# Side-chain preferences at a nanobody interface with a MOSC domain-containing protein

The target was a MOSC domain-containing protein from an unclassified Nocardioides, and the sequence used may be only one domain of it.

Target sequence: MPQFAFDIADVVDLGDDHEGITLIGPPIGTSGGLEIGDTLLVPTVEGDHTPCECVGFPLVDLGPERASWVRVSVGGVMLDEVLVGARATRQA

The binder was a 125-residue nanobody (VHH), numbered here sequentially along its chain.

Starting nanobody: QVQLVESGGGVVQPGRSLRLSCAASGSISDISVIGWYRQAPGKQRELVASIHISKERTNYADSVKGRFTISRDNSKNTMYLQMNSLKPEDTAVYYCYAVIIPVGTTGAKSQVTYWGQGTQVTVSS

Folding the sequences together gives this model.
Amino acid sequence: MPQFAFDIADVVDLGDDHEGITLIGPPIGTSGGLEIGDTLLVPTVEGDHTPCECVGFPLVDLGPERASWVRVSVGGVMLDEVLVGARATRQA
Amino acid sequence: QVQLVESGGGVVQPGRSLRLSCAASGSISDISVIGWYRQAPGKQRELVASIHISKERTNYADSVKGRFTISRDNSKNTMYLQMNSLKPEDTAVYYCYAVIIPVGTTGAKSQVTYWGQGTQVTVSS
């Protein structure tokens, strides 16, 4: 089975009406997909990976050239812990 | 606005020590994580050490544990990397980095990461 993955380009906290923090980035040529309740392995600024629960897929307008980018909200990691520029992968 | 300036790199023999400094200036009250990465020729940039300020947590790469120590002096807004028992494998450009979460904003928030220019460390006989 292909593993769902994307490179994290941005990390945002969308505020009070949104659960978790939102990871944004280009998909890595995968058809596997991601569902609420899935576990993502999120790279951290401390050089490890943290398992995080997918909690939502917010509608974030990134402009036409980034329309296909992943927008996934996760619990279990803080905004300042995510390593931007590294790859998040769904845990099998 | 945050500027990071590294210093203290150089050429040393194996077994010797170096101390790197990273001076932070600008809007530094918002710094949330600060640390060091390194990049050797032909390799990807890798973590060396970090401090998560609010959690008061220090982390080290396995390859440097017991030999390197990260610390900071809050009165001078300066972070240090003490590198003892240096090995040829430690040869790399060392980068200071800082993660900022802007304080006092409402609505959506992002992190911003700043990198220094890098300082060369070469360990050879």

The site on the target comprised a strand and loop from Asp10 to Leu14, a stretch from Thr44 to Gly47, and a short helix with flanking loops from Met78 to Val84. All structures and binding outcomes were computed, and no affinity was measured.

Each mutant was built on the best design so far and compared with it, and its mutations were carried forward only where stated. Mutated residues always belong to the nanobody, and their contact partners to the target.

## CDR3 and the target's strand and helix

The first mutation was Gln111 to Asn in CDR3. The glutamine hydrogen-bonded to the backbone of target Leu79 and Val82 and packed against Leu79 and Val84. The predicted binding outcome was a gain, and Asn111 was retained. It preserved these contacts and added a backbone-to-backbone hydrogen bond with Val11, although nanobody Val33 lost contact with Asp80. The shorter amide may have let CDR3 settle closer to the target strand.

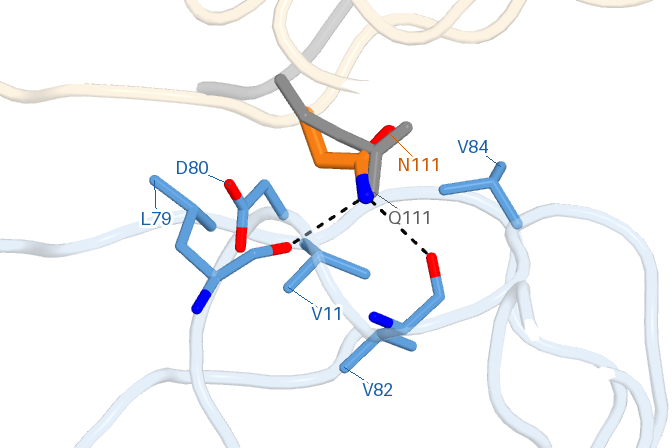
Gln111 to Asn, with the old side chain gray, the new one orange, and target Val11, Leu79, Asp80, Val82 and Val84 blue. These views use one predicted model apiece and draw its polar contacts as dashes; the text counts only contacts that most of the models share.

Next, Ala108 to Ile was paired with Val112 to Ala, both in CDR3. Ala108 only grazed target Asp13, and Val112 had no steady partner. The mutant gained predicted affinity and became the best design so far. Ile108 packed against Val12 and Leu14, Ala112 made no steady contact, and nanobody Tyr37 lost a hydrogen bond to the Val45 backbone. Added hydrophobic burial was a plausible cause, though neither mutation was tested alone.

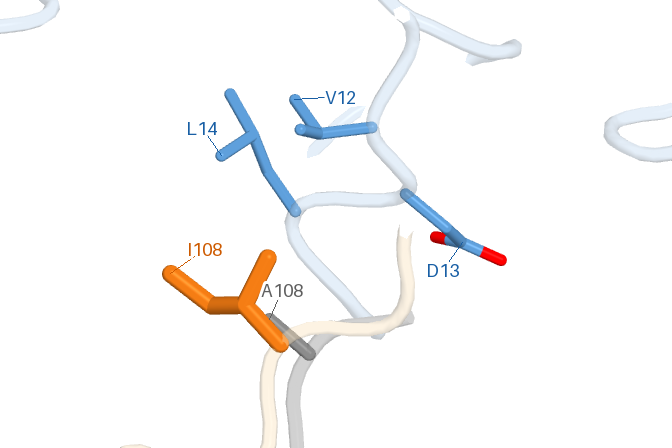
Ala108 to Ile beside target Val12, Asp13 and Leu14.

Ser32 to Thr in CDR1 was combined with Val99 to Ala in CDR3. Both original residues rested against target Asp80, and the serine also hydrogen-bonded to it. Predicted binding deteriorated sharply, and no reliable pose emerged. Adding a methyl group at one position while trimming the other may have spoiled a close fit around the aspartate.

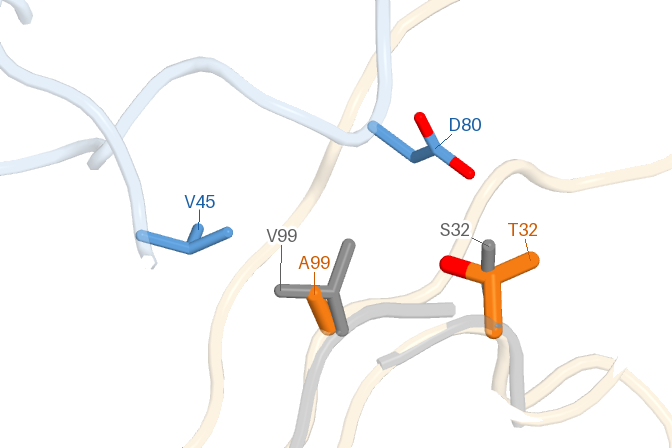
Ser32 to Thr and Val99 to Ala, overlaid on the earlier pose, with target Val45 and Asp80.

Ser110 to Arg replaced a CDR3 residue that only brushed target Asp10, Val11, Val12 and Leu79. The computed outcome was a wash, and the serine stayed. Arg110 formed a salt bridge with Asp10 and packed on Val12, but the cost of desolvating and ordering a long, charged side chain may have offset these contacts.

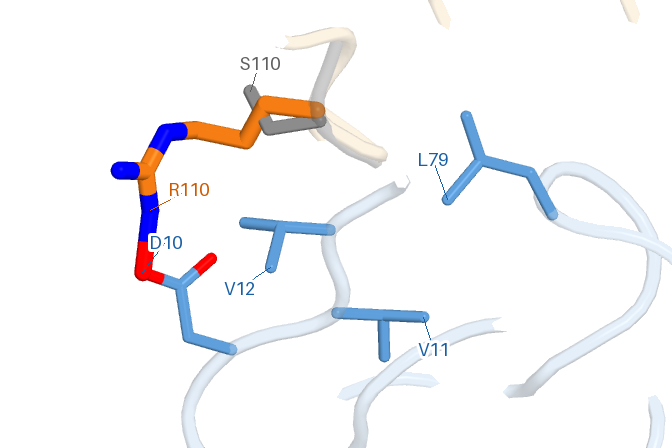
Ser110 to Arg near target Asp10, Val11, Val12 and Leu79.

## The surface around target Asp80 and Val45

Val99, which packed on target Asp80, was then changed to Leu. The mutant lost much of its predicted affinity. Leucine still touched Asp80, and nanobody Lys55 gained packing on Glu81, but Ser32 lost both its hydrogen bond and its packing with Asp80, and His52 its packing. Valine's size and shape apparently allowed these neighbors to reach the aspartate.

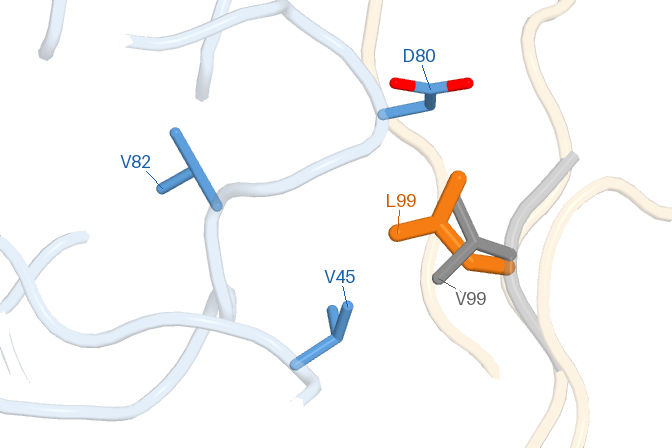
Val99 to Leu with target Val45, Asp80 and Val82.

One mutant combined Lys55 to Arg and Asn59 to Tyr in CDR2 with Tyr97 to Phe and Asn111 to Tyr in CDR3. Lys55 formed a salt bridge with target Glu81, while Asn59, Tyr97 and Asn111 hydrogen-bonded to the backbone at Glu46, Val45, and Val11, Leu79 and Val82, respectively. Modelled binding deteriorated greatly, with no dependable pose. The missing hydroxyl at 97 or the rings replacing two small amides could each have contributed.

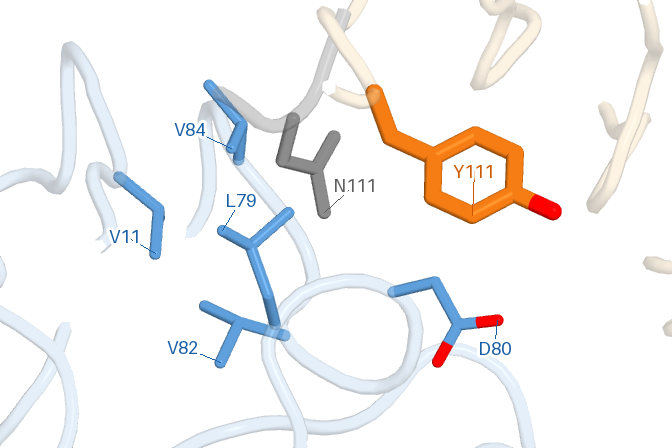
Asn111 to Tyr among target Val11, Leu79, Asp80, Val82 and Val84.

Ser32 to Gly was tested with Tyr97 to Ser. Ser32 bonded to target Asp80, while Tyr97 both packed on Val45 and bonded to its backbone. The predicted outcome was a large loss, and the complex could not be modelled with confidence. Glycine has no hydroxyl and serine lacks tyrosine's reach, so two anchors were probably removed together.

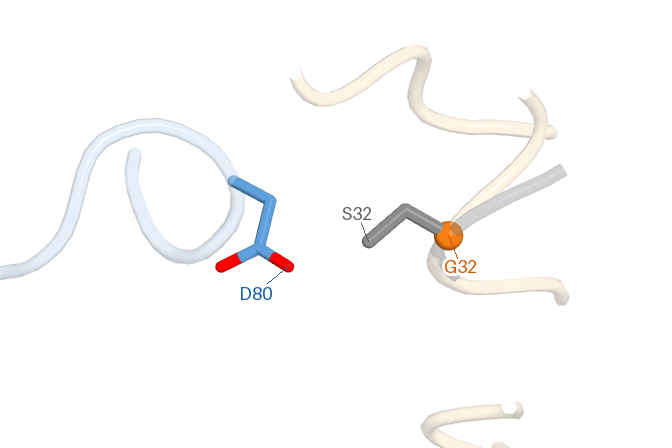
Ser32 to Gly, overlaid on the earlier pose, beside target Asp80.

His52 to Phe and Ser54 to Thr in CDR2 were combined with Gly104 to Ser and Thr113 to Leu in CDR3. His52 hydrogen-bonded to and packed on target Asp80, Ser54 grazed Asp80, Thr113 grazed Val84, and Gly104 had no steady partner. The mutant gained computed affinity, and all four mutations were carried forward.

Phe52 gave up the hydrogen bond but packed across Val45, Glu46, Asp80 and Glu81, and Leu113 packed on Val84. Thr54 and Ser104 made no steady contact. Elsewhere, nanobody Tyr37 regained its bond to Val45 and Lys55 formed a salt bridge with Asp80, while some contacts lapsed, including Asn59's bond to the Glu46 backbone. Broader packing may explain the gain, but no single mutation could be credited.

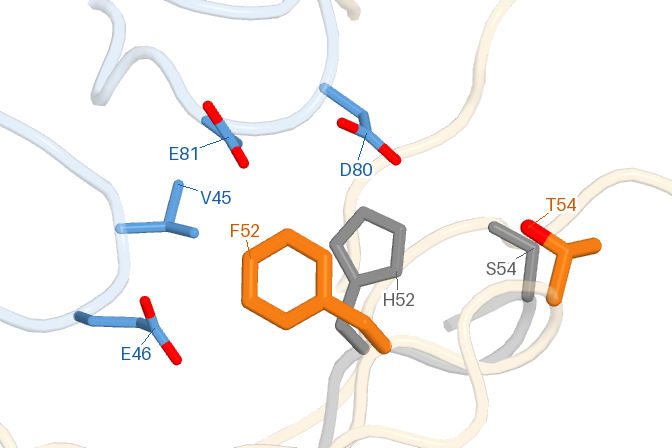
His52 to Phe and Ser54 to Thr facing target Val45, Glu46, Asp80 and Glu81.

Ser32, still hydrogen-bonded to target Asp80, was next changed to Arg alone. Predicted binding deteriorated severely, leaving no credible pose. Although the charges were complementary, the position seemed to need a hydrogen-bond donor as small as serine.

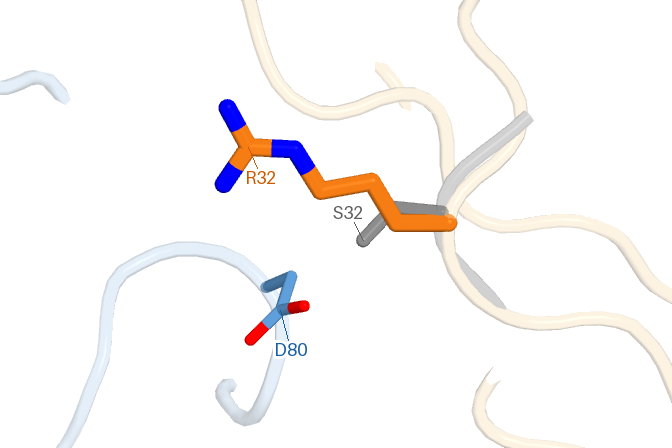
Ser32 to Arg, overlaid on the earlier pose, beside target Asp80.

## The acidic patch and its hydrophobic flanks

Arg57 to Asn in CDR2 accompanied Tyr97 to Trp, Ile101 to Val and Ile108 to Val in CDR3. Arg57 bridged target Glu46 and Glu81, Tyr97 bonded to and packed on Val45, Ile101 packed on Leu79 and Asp80, and Ile108 on Val12. The predicted outcome was a loss. Asn57 had no steady partner, Trp97 packed without a hydrogen bond, and Val101 hardly reached the target, although Val108 still met Val12. Nanobody Lys55 also lost its bridge to Asp80. Any of these missing contacts may have mattered.

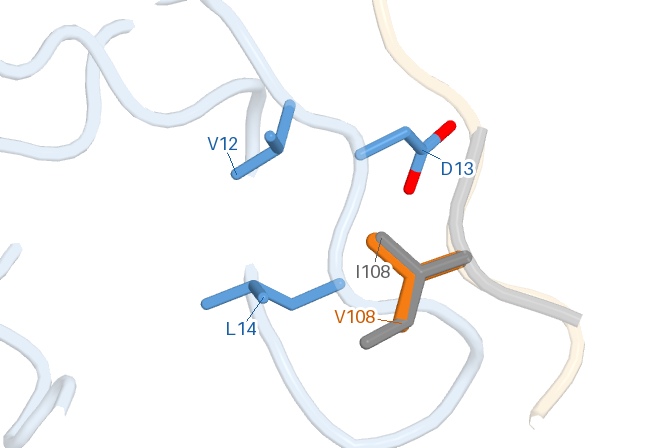
Ile108 to Val near target Val12, Asp13 and Leu14.

Ile101 to Asn altered only the residue packed on target Leu79 and Asp80. This mutant lost a great deal of predicted affinity. Asparagine scarcely touched either partner, and nanobody Ser32 lost its bond to Asp80, although Lys109 gained contact with Leu79. Isoleucine's hydrophobic bulk probably both covered Leu79 and steadied the neighboring hydrogen bond.

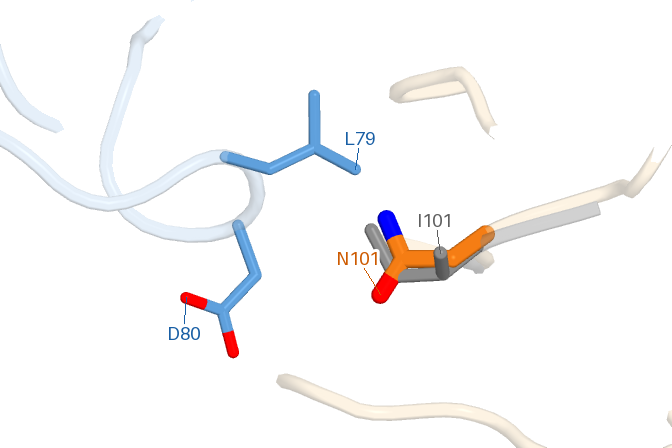
Ile101 to Asn beside target Leu79 and Asp80.

Arg57 to Glu was paired with Asn111 to Met, altering the residue that bridged target Glu46 and Glu81 and the one bonded to the backbone of Val11, Leu79 and Val82. Computed binding deteriorated, and the nanobody adopted a different pose. Glu57 had no steady contact, while Met111 packed on target Phe4, Phe57 and Val70 and formed a backbone hydrogen bond with Leu34. Charge reversal and loss of the amide may both have disfavored the original site.

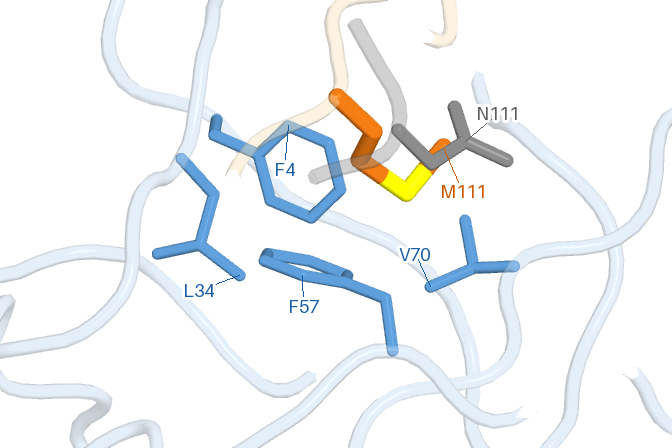
Asn111 to Met, with the earlier binder overlaid on the mutant's pose, near target Phe4, Leu34, Phe57 and Val70.

Val99 to Ile and Ile108 to Phe enlarged residues that packed on target Asp80 and Val12, respectively. The modelled outcome was a heavy loss, without a trustworthy pose. Crowding at 99 would agree with the earlier leucine result, though the ring at 108 may also have fitted poorly.

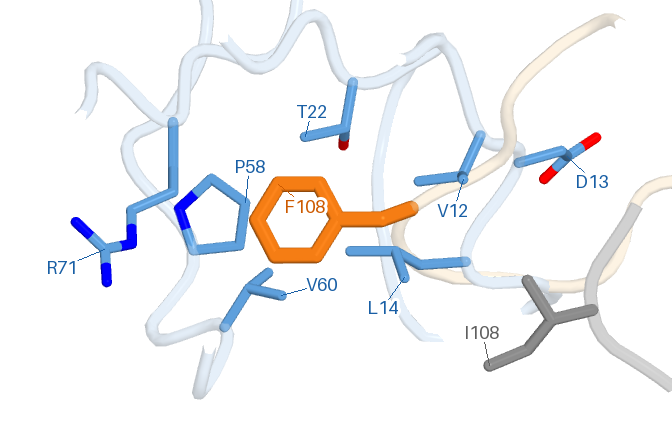
Ile108 to Phe, overlaid on the earlier pose, with target residues including Val12, Asp13 and Leu14.

Ser32 to Lys was combined with Asn111 to Val, at the positions bonded to target Asp80 and to the backbone of Val11, Leu79 and Val82. The mutant lost predicted affinity by a wide margin and yielded no reliable pose. Lysine was probably too long, like arginine before it, and valine offered no side-chain hydrogen bonds.

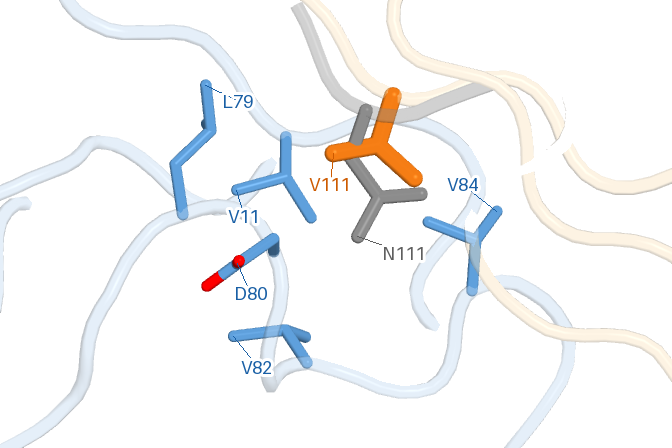
Asn111 to Val among target Val11, Leu79, Asp80, Val82 and Val84.

## The edges of the interface

Ile34 to Val shortened a CDR1 residue with no steady target contact. Predicted binding persisted essentially unchanged, and Ile34 was kept. Valine also lay away from the target, which probably explained the tolerance.

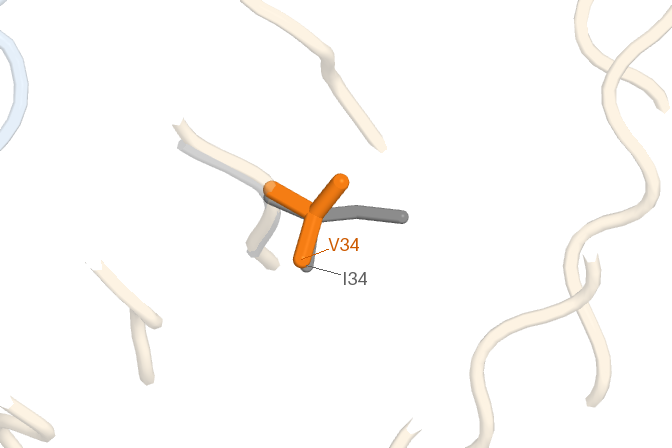
Ile34 to Val, with no target residue near enough to be drawn.

Asn59, which hydrogen-bonded to and packed on target Glu46, was changed to Glu. The computed outcome was a large loss. Glu59 still packed there but placed two negative charges close together, and nanobody Tyr37 and Phe52 lost their packing on Val45 and Asp80, respectively. Repulsion probably loosened the surrounding interface.

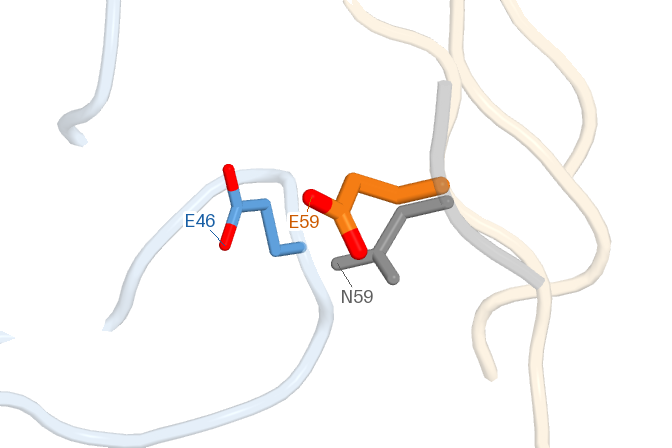
Asn59 to Glu beside target Glu46.

Another mutant joined Ser32 to Thr, Asn59 to Gln, Ile108 to Pro and Lys109 to Ile. The original residues bonded to target Asp80, bonded to Glu46, packed on Val12 and paired with the Asp13 backbone, respectively. It lost much of its predicted affinity, and no pose was convincing. Proline may have distorted CDR3, but Thr32 had also appeared in an earlier unfavorable mutant, so the cause remained unresolved.

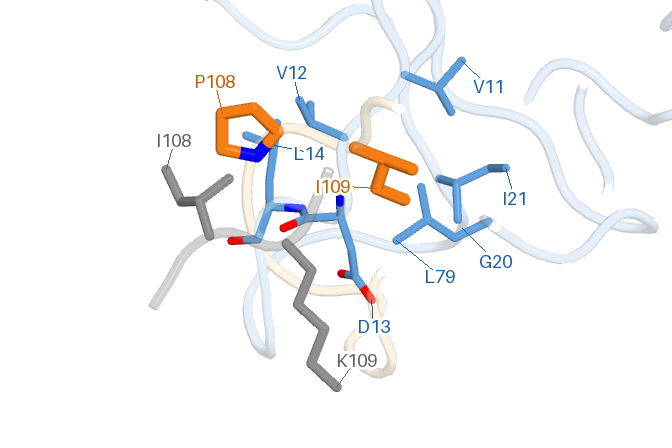
Ile108 to Pro and Lys109 to Ile, overlaid on the earlier pose, with target residues including Val11, Val12, Asp13 and Leu14.

Lys55 to Arg was paired with Ser110 to Arg. Lys55 formed salt bridges with target Asp80 and Glu81, while Ser110 brushed Val11, Val12 and Leu79. Predicted binding improved, and both mutations were retained. Arg55 kept both bridges, Arg110 bridged to Asp10 and packed on Asp10 and Val12, and nanobody Asn111 gained packing on Val11. Arg110 alone had been neutral in an earlier design, so the gain could reflect Arg55, the pairing or the changed background.

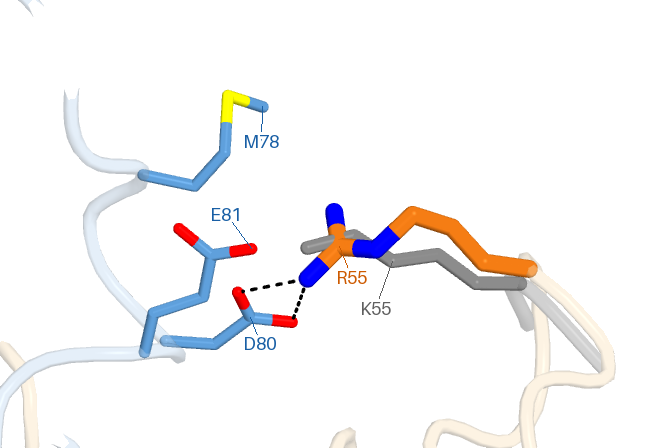
Lys55 to Arg near target Met78, Asp80 and Glu81.

## The interface as a whole

This last mutant was the best design overall, with a confidently modelled interface and far better predicted binding than the starting nanobody.

Final nanobody: QVQLVESGGGVVQPGRSLRLSCAASGSISDISVIGWYRQAPGKQRELVASIFITRERTNYADSVKGRFTISRDNSKNTMYLQMNSLKPEDTAVYYCYAVIIPVSTTGIKRNALYWGQGTQVTVSS

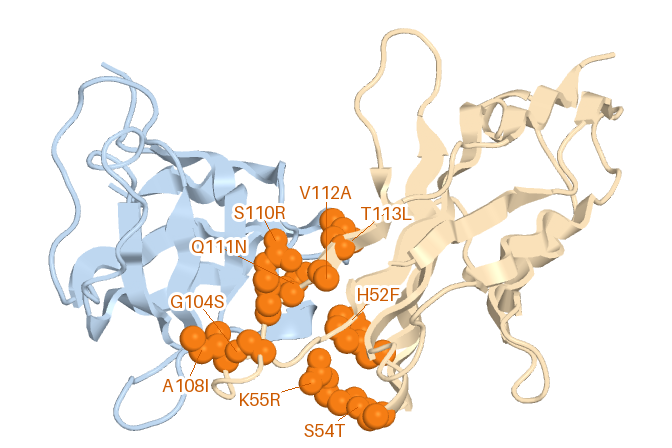
The final complex, with the target pale blue, the nanobody pale orange, and side chains that differ from the start as orange spheres.

The predictions favored a close fit around target Asp80, built from a small hydroxyl at nanobody position 32, valine at 99 and isoleucine at 101. They also favored a compact amide at 111, bonded to the target backbone. Support for the other preferences came from combined mutations: tyrosine at 97 against Val45, phenylalanine at 52 across the center, and aliphatic residues at 108 and 113 over Val12, Leu14 and Val84. Arginines at 55, 57 and 110 likewise complemented the target's Asp80, Glu81, Glu46 and Asp10.

The changes to avoid, by these predictions, were replacing Ser32 or Val99, putting a polar residue at 101, bringing negative charge near target Glu46, and giving up the side-chain hydrogen bonds at 97 and 111.